# Building on an Exposed Strand: A Minibinder for Immunity Protein 70

Immunity protein 70 is a bacterial protein. The site considered here sets a mixed chemical problem: a strand edge with greasy and aromatic side chains, flanked by charges of both signs.

Target sequence: MAVGLRTVPIFYMIGTGSFMHSFFSTIAYRLEDNKWGSKFPNLMNKLYNAEIETTESKWVLDELKVIKQELSKLTPDKVIWDIDDLTKLPPWGDNIAKTITNLSNYFVTSDGKQLLDIFENALQSSIDIKKPIKIQ

Starting binder, 77 residues: MNERLKRRLEKFKDALEKNFGFYFEIEEDDDGDFYVYGDDGEESPLPRDLTFDGYSALIRSEEDLDAFILFFDKRLQ

This is the structural model for those sequences.
């Protein structure tokens, strides 16, 4: 099942629910010491669970700046596919492009877009058009 | 079918093509809603983040169209 970011009328396609969950799982496990939402509550608790308003979109963007910086310090082998089952591996295993050097550039959609870029663009669009945003 | 909405959307499409070389297609569904997707072409002056290879739009109302126009207006300025 495909998911993305919707800020009506715009939709940004991301990929499967599992792919999306891996991004959040990695943040929770590696950056929040397995304490979901403890450091980045606007992304991890608000946007992950519900539609958010434009003010909250700004807070998520601020959190994503920190997240990008911290992910850049982690090698690709530190990805967490599913925080609810740490034995699960990404479907592609170790078979990643040579251009993927750390976790800030690890998450790439099937059409070649950086996931972090998609999040930033969608959240900025929510702010620009003054519409709420949600994962759908 | 919402004739005013269709005319406004087509006028906007023509303006983007003429002034910026940005192309999108409009598909009207059975409910009279407009799905928008497209190809910005190789020589488009638009920033890469405005291409359709990462987003689409569904225009169901004048409010949707106003937001869609604002989306471009903010990015072209």
């Amino acid at each position: 099942m495909a998911v993305g970011l919707r800020t009506v009328p715009i939709f940004y396609m991301i990929g499967t629910g599992s792919f999306m969950h891996s991004f959040f799982s990695t943040i929770a496990y590696r950056l929040e010491d397995n304490k979901w939402g403890s450091k980045f509550p606007n992304l991890m608790n608000k946007l992950y669970n519900a539609e958010i308003e434009t003010t909250e979109s700004k807070w998520v963007l601020d959190e994503l700046k920190v997240i990008k910086q911290e992910l850049s310090k982690l090698t690709p082998d530190k990805v967490i596919w599913d925080i609810d089952d740490l034995t699960k591996l990404p479907p592609w295993g170790d078979n990643i492009a040579k251009t993927i050097t750390n976790l800030s550039n690890y998450f790439v959609t099937s059409d070649g877009k950086q996931l972090l870029d998609i999040f930033e663009n969608a959240l900025q669009s929510s702010i620009d058009i003054k519409k709420p945003i949600k994962i759908q | 079918m919402n004739e005013r909405l269709k005319r406004r959307l087509e006028k906007f499409k023509d303006a983007l093509e003429k002034n910026f070389g940005f192309y999108f297609e409009i598909e009207e569904d059975d409910d009279g809603d407009f799905y928008v997707y497209g190809d910005d072409g190789e020589e488009s002056p638009l920033p890469r983040d405005l291409t359709f290879d990462g987003y689409s739009a569904l225009i169901r109302s004048e409010e949707d169209l106003d937001a869609f126009i604002l989306f471009f207006d903010k990015r072209l300025q």

The target offers Ile10, Phe11, Tyr12 and Met13 on a strand, Pro9 and Lys113 in loops, and Ser125, Asp128 and Ile129 on a helix. The binder answers with its third strand, which pairs backbone to backbone, and its second helix, which lays side chains across the site. Structures and outcomes alike are computed, so experiments might tell a different story.

Each round tests mutations on the reference, the best design so far.

## Round 1: A57Y

With A57Y, the binder is predicted to hold the target far less firmly. Ala57, on the binder's strand 3, only grazes the target's Pro9 and Ile10. The model settles on no trustworthy placement for Tyr57, so its contacts cannot be read. The likely difficulty is size: a large ring replaces a methyl group. The reference stands.

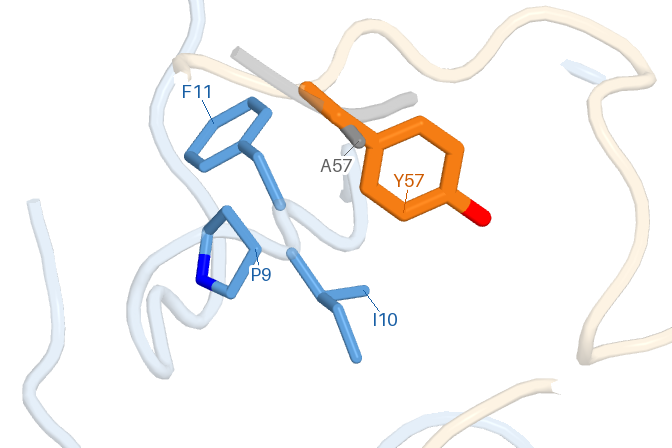
Close-up of A57Y, with the old side chain in gray, the new one in orange and the target's Pro9, Ile10 and Phe11 in blue. In every panel, a dashed line is a polar contact in that particular model; the text goes by what most predictions agree on, which may be fewer bonds.

## Round 2: D64V, A67Y and L70K

Binding to the target after D64V, A67Y and L70K is predicted to be greatly reduced. All three positions lie on the binder's helix 2, where Asp64 and Ala67 touch the target's Pro9, and Ala67 and Leu70 touch its Ile129. The variant's placement is unreliable. Lys70 may suit greasy Ile129 poorly, but the mutations cannot be separated. The reference is unchanged.

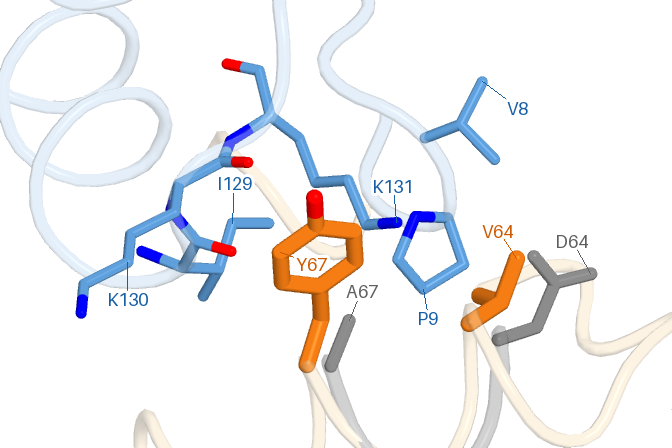
Close-up of A67Y and D64V, the variant laid onto the earlier design's pose, near the target's Val8, Pro9, Ile129, Lys130 and Lys131.

## Round 3: E63D, F71A and R75K

Swapping in E63D, F71A and R75K is expected to leave a much weaker binder of the target. On helix 2 of the reference, Glu63 forms a salt bridge with the target's Lys131, Phe71 covers Ile10 and Ser125, and Arg75 pairs with Asp128 and hydrogen-bonds to Ser125 and the backbone of Asn121. No dependable new pose emerges. Losing Phe71's bulk may matter, though the round does not isolate it. The reference stays.

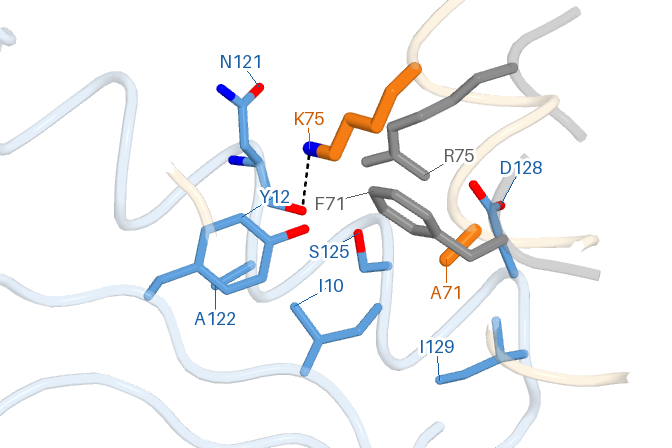
Close-up of R75K and F71A, near the target's Ile10, Tyr12, Asn121, Ala122, Ser125, Asp128 and Ile129.

## Round 4: I59Y, D64M and F71Q

Under I59Y, D64M and F71Q, the interface with the target is predicted to become far weaker. Ile59, on strand 3, and Asp64, on helix 2, both rest on the target's Pro9, while Phe71 covers Ile10 and Ser125. The new contacts are too uncertain to describe. Polar Gln71 is probably a poor stand-in for an aromatic ring beside Ile10, but blame remains shared. The reference is kept.

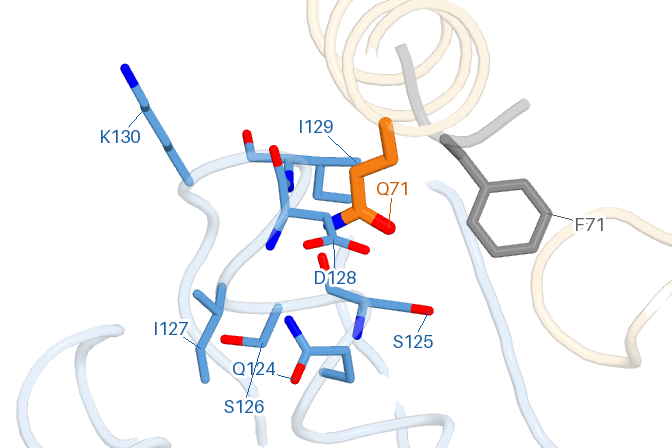
Close-up of F71Q, the variant laid onto the earlier design's pose, near the target's Gln124, Ser125, Ser126, Ile127, Asp128, Ile129 and Lys130.

## Round 5: D49E, A57E and F68Y

Upon D49E, A57E and F68Y, the complex with the target is predicted to form less readily, a plain loss rather than a drastic one. The binder's loop residue Asp49 brushes Asn121 of the target, Ala57 grazes Pro9 and Ile10, and Phe68, on helix 2, rests on Ile10. The variant's pose is unclear. A charged Glu57 beside greasy Ile10 is one possible cause among three. The reference holds.

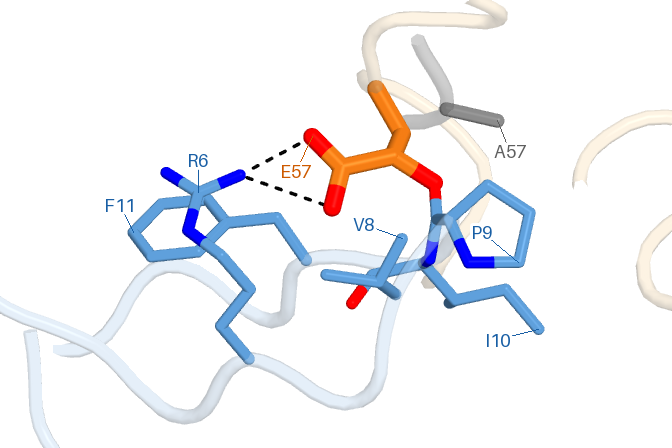
Close-up of A57E, near the target's Arg6, Val8, Pro9, Ile10 and Phe11.

## Round 6: A57S, F68I and F71K

With A57S, F68I and F71K, the binder is predicted to hold the target far less firmly. In the reference, Phe68 and Phe71 both cover the target's Ile10, and Ala57 touches it lightly. The replacements have no reliable placement. Two aromatic rings vanish at once, a plausible reason for the drop, but neither loss is tested separately. The reference remains.

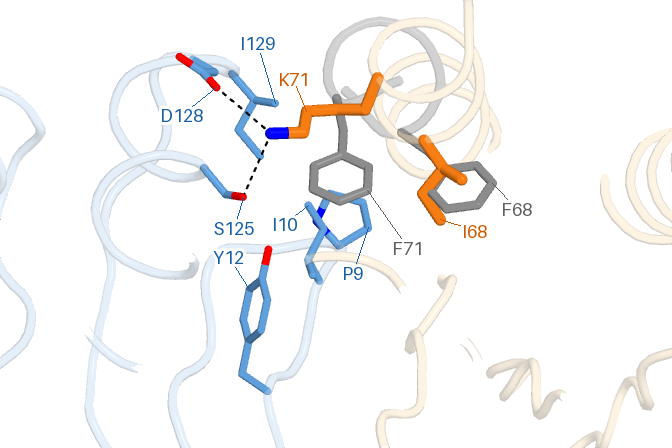
Close-up of F71K and F68I, near the target's Pro9, Ile10, Tyr12, Ser125, Asp128 and Ile129.

## Round 7: Y55M

Binding to the target after Y55M is predicted to improve. Tyr55, on the binder's strand 3, lies against the target's Ile10 and Tyr12, and Met55 touches the same pair. The contact list therefore does not explain the gain; perhaps a flexible, nonpolar side chain suits these neighbors better. Y55M is carried forward in the new reference.

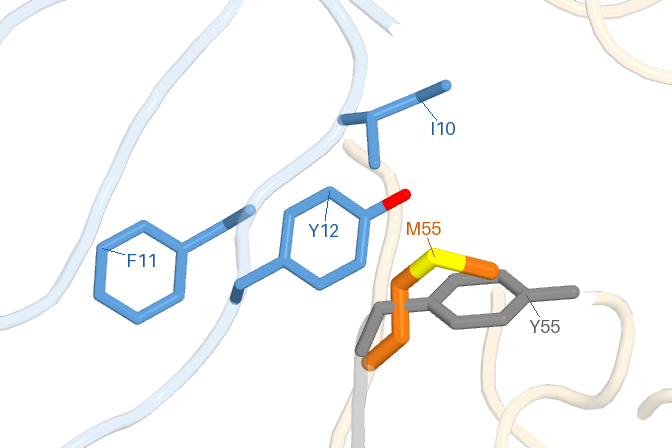
Close-up of Y55M, near the target's Ile10, Phe11 and Tyr12.

## Round 8: F71E

Swapping in F71E is expected to leave a much weaker binder of the target. Phe71 bridges the target's Ile10 and Ser125 from helix 2. Glu71 has no trustworthy pose, but here the mutation stands alone, so the loss belongs to it. An acid probably makes a poor partner for Ile10. The reference keeps Phe71.

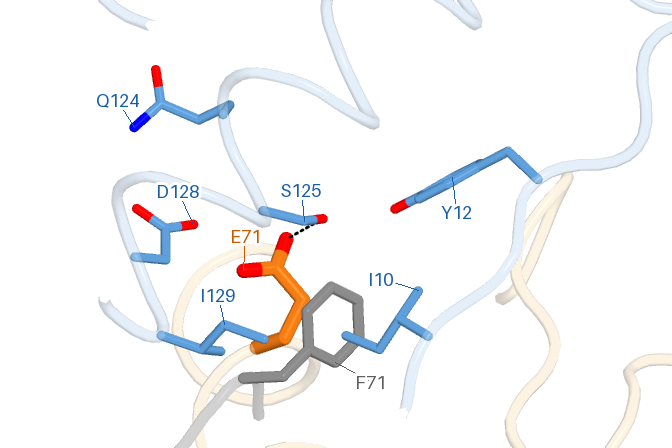
Close-up of F71E, near the target's Ile10, Tyr12, Gln124, Ser125, Asp128 and Ile129.

## Round 9: G54E

Under G54E, the interface with the target is predicted to become far weaker. Gly54 sits in the loop leading into strand 3, where its backbone hydrogen-bonds with the backbone of the target's Met13. Glu54 cannot be placed reliably. Adding a sizeable side chain where there was none may disturb that close backbone pairing. The reference retains glycine.

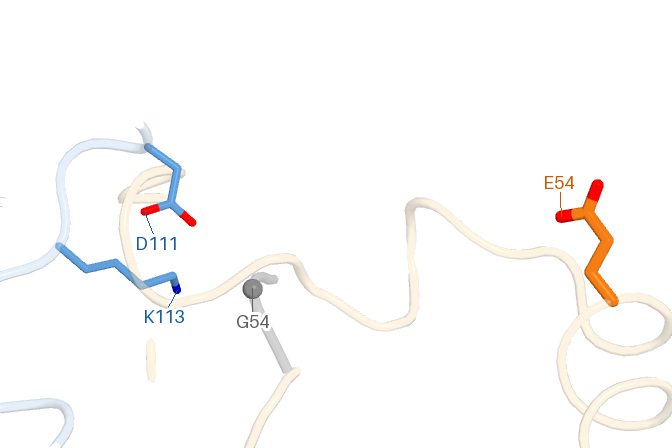
Close-up of G54E, the variant laid onto the earlier design's pose, near the target's Asp111 and Lys113.

## Round 10: A57I, K74E and R75Y

Upon A57I, K74E and R75Y, the complex with the target is predicted to form about as readily. The binder shifts its pose. Ile57 now rests on the target's Pro9 and Ile10, while Glu74 and Tyr75 lose the contacts that Lys74 and Arg75 made, including those with Asp128. Leu46 and Phe52 gain contacts; Gly54, Ile59 and Glu63 lose theirs. Gains and losses may roughly cancel. The reference is unchanged.

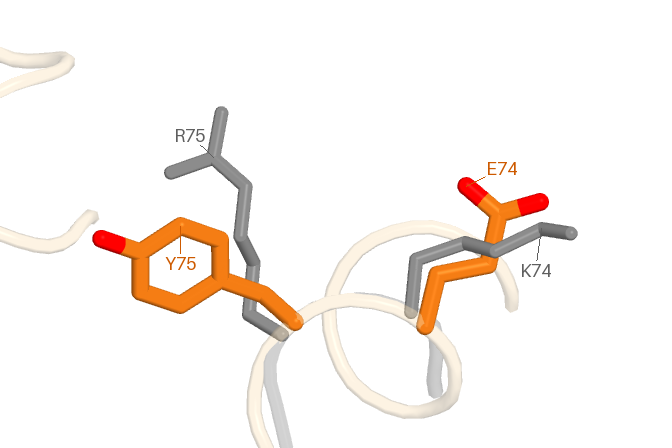
Close-up of R75Y and K74E, the old binder laid onto the new pose, with no target residue close enough to be drawn.

## Round 11: R75K

With R75K, the binder is predicted to hold the target more firmly. Arg75 gives up its salt bridge with the target's Asp128 and its hydrogen bonds to Ser125 and the Asn121 backbone; Lys75 merely skims Tyr12 and Ser125. Meanwhile Ala57 and Phe68 come to rest on Ile10, although Met55 leaves it and Ala67 leaves Ile129. Better cover from Phe68 may offset the lost polar contacts. R75K joins Y55M in the reference.

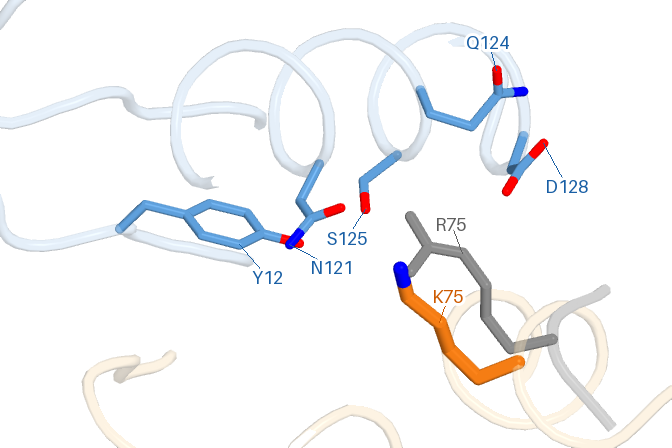
Close-up of R75K, near the target's Tyr12, Asn121, Gln124, Ser125 and Asp128.

## Round 12: D64A, A67I and K75A

Binding to the target after D64A, A67I and K75A is predicted to be greatly reduced. Ala64 keeps only a faint touch on the target's Pro9, Ala75 reaches nothing, and Ile67 spreads over Pro9, Ile129 and Lys131. Arg48 even gains a salt bridge with Asp128. The added contacts do not explain the loss, and no single mutation can be blamed. The reference stays.

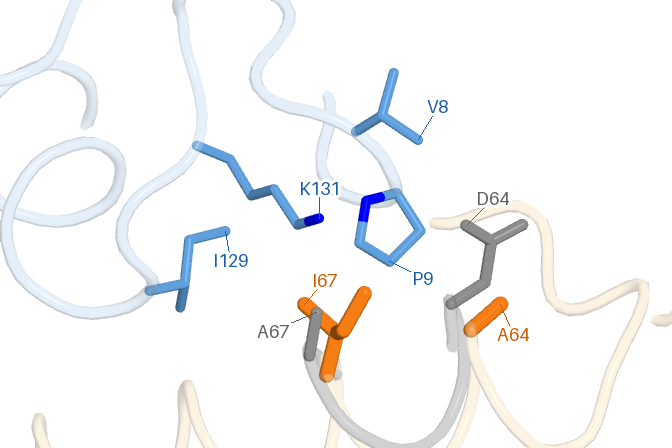
Close-up of A67I and D64A, near the target's Val8, Pro9, Ile129 and Lys131.

## Round 13: L70Y

Swapping in L70Y is expected to leave a much weaker binder of the target. Both Leu70 and Tyr70 lie against the target's Ile129 from helix 2, so the contact survives while the prediction falls. Tyrosine's greater size may be hard to accommodate; Ala57 also loses its hold on Ile10. The reference keeps leucine.

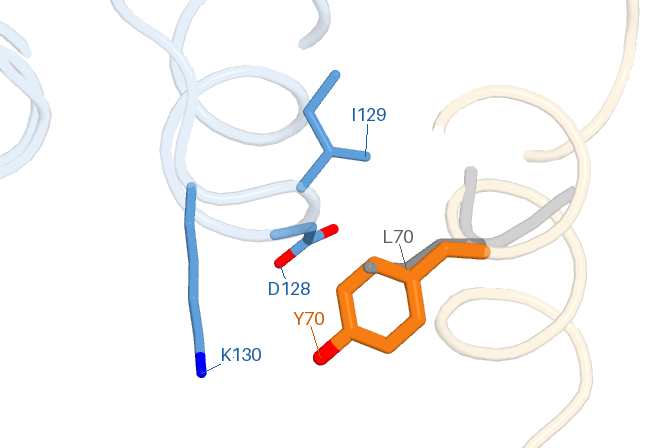
Close-up of L70Y, near the target's Asp128, Ile129 and Lys130.

## Round 14: A57M

Under A57M, the interface with the target is predicted to become far weaker. Ala57 now rests on the target's Ile10, and Met57 has no dependable pose. Methionine is nonpolar, so greasiness alone is evidently not enough; its extra length may crowd the strand. The reference keeps alanine.

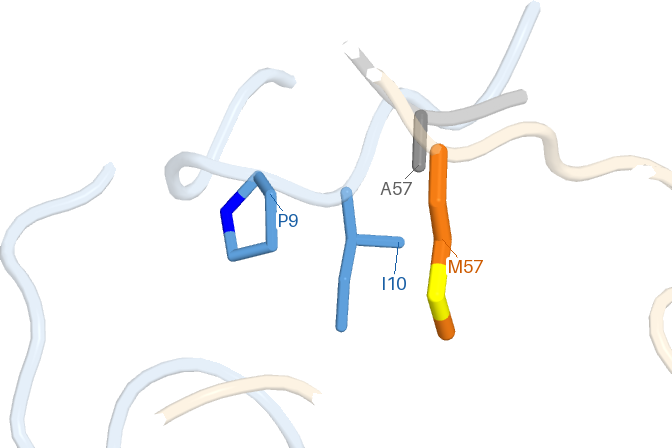
Close-up of A57M, near the target's Pro9 and Ile10.

## Round 15: F52G

Upon F52G, the complex with the target is predicted to form far less readily. Phe52, in the loop before strand 3, touches the target's Ile10 only lightly. Gly52 offers a backbone hydrogen bond to Lys113, but Asp53 loses its salt bridge with that lysine and Ala57 leaves Ile10. Removing a whole aromatic side chain may unsettle the loop. The reference stands.

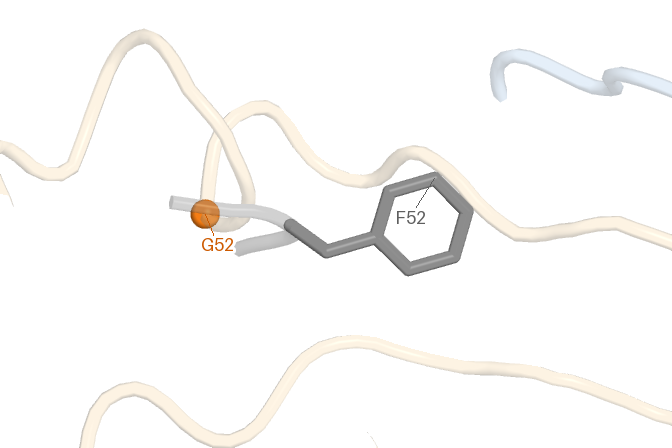
Close-up of F52G, the old binder laid onto the new pose, with no target residue close enough to be drawn.

## Round 16: D64I

With D64I, the binder is predicted to hold the target far less firmly. Asp64 and Ile64 both rest on the target's Pro9, and no other contact changes. The contacts leave this large loss unexplained, though the mutation does replace a charged side chain with a greasy one. The reference retains aspartate.

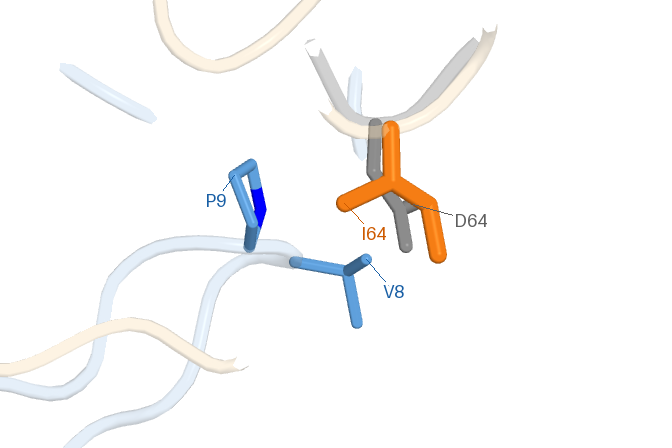
Close-up of D64I, near the target's Val8 and Pro9.

## Round 17: S56G

Binding to the target after S56G is predicted to be greatly reduced. The backbone hydrogen bond between position 56, on strand 3, and the target's Phe11 persists, but neighboring Ala57 loses its contact with Ile10. Glycine's extra flexibility may loosen the strand. The reference keeps serine.

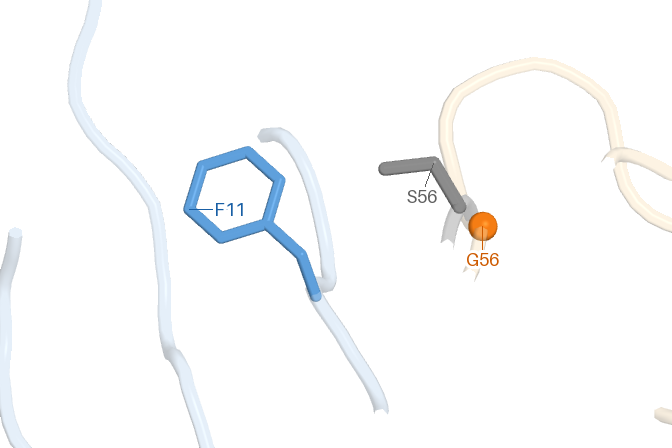
Close-up of S56G, near the target's Phe11.

## Round 18: F71E

Swapping in F71E, now on the updated reference, is expected to leave a much weaker binder of the target. This time the pose is readable: Glu71 still touches Ile10 and Ser125 and hydrogen-bonds to Ser125, but it also sits near the target's Asp128. Repulsion between like charges is a likely cost. Phe71 stays in the reference.

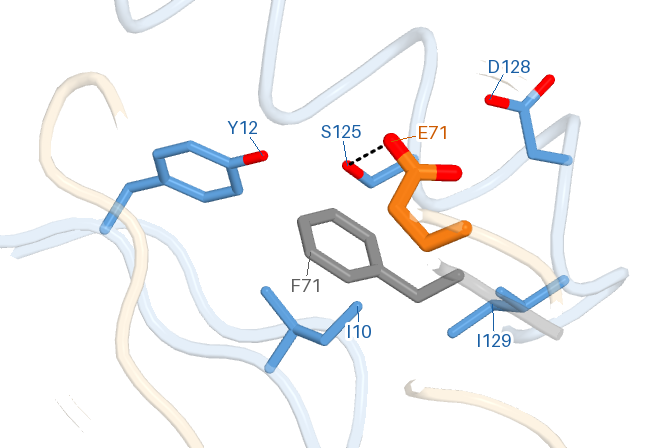
Close-up of F71E, near the target's Ile10, Tyr12, Ser125, Asp128 and Ile129.

## Round 19: L46Y, R48K and A67S

Under L46Y, R48K and A67S, the interface with the target is predicted to become stronger. The loop residue at 46 has no steady contact before or after. Arg48 sits near the target's like-charged Lys113, whereas Lys48 stays clear, which may ease repulsion. On helix 2, Ser67 rests on Pro9 as Ala67 did. The gain belongs to the trio, and all three mutations enter the reference.

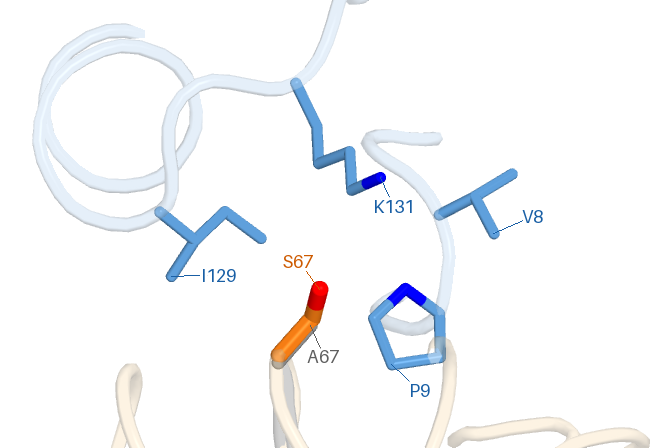
Close-up of A67S, near the target's Val8, Pro9, Ile129 and Lys131.

## The design that emerges

The last reference is the best design overall, and it is predicted to bind far better than the starting one. It carries L46Y, R48K, Y55M, A67S and R75K.

Final binder: MNERLKRRLEKFKDALEKNFGFYFEIEEDDDGDFYVYGDDGEESPYPKDLTFDGMSALIRSEEDLDSFILFFDKKLQ

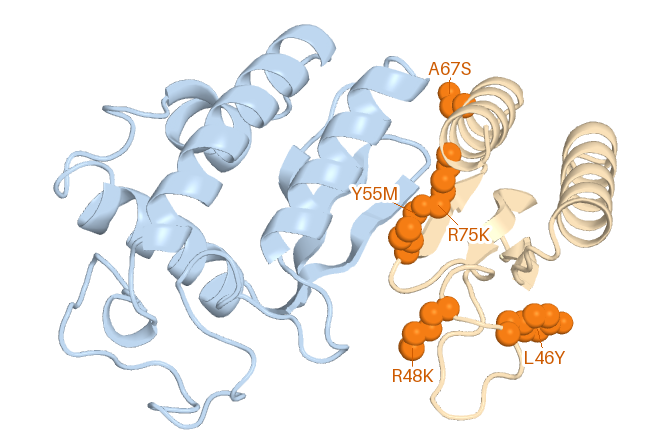
The whole final complex, with the target in pale blue, the binder in pale orange and the side chains that differ from the start as orange spheres.

## What this target wants from a binder

The predictions favor a strand that pairs closely with the target's edge. Binder residues 54, 56 and 58 supply backbone hydrogen bonds to Met13, Phe11 and Pro9. Glycine at 54 and serine at 56 are each preferred over the one alternative tried, and 58 is untested. Between them, methionine is favored over tyrosine at 55, and small alanine at 57: tyrosine and methionine there each fail alone, while isoleucine merely breaks even, in a group and a shifted pose.

The helix should bring an aromatic ring to Ile10 and Ser125. Phe71 is the clearest case, since glutamate fails there twice on its own. Leucine at 70 suits Ile129 better than tyrosine does. Aspartate at 64 is favored over isoleucine, for reasons the contacts do not reveal. Phe68 and Ile59 look useful against Ile10 and Pro9, but they were changed only in groups, as was Ser67.

Charge needs matching at the rim: Asp53 faces Lys113, and Glu63 faces Lys131. Yet a salt bridge is not always worth keeping, because lysine at 75 is predicted to outdo the better-connected arginine. The things to avoid are an acid near Asp128, bulk at 57, and the loss of Phe52's ring, even where its direct contact looks slight.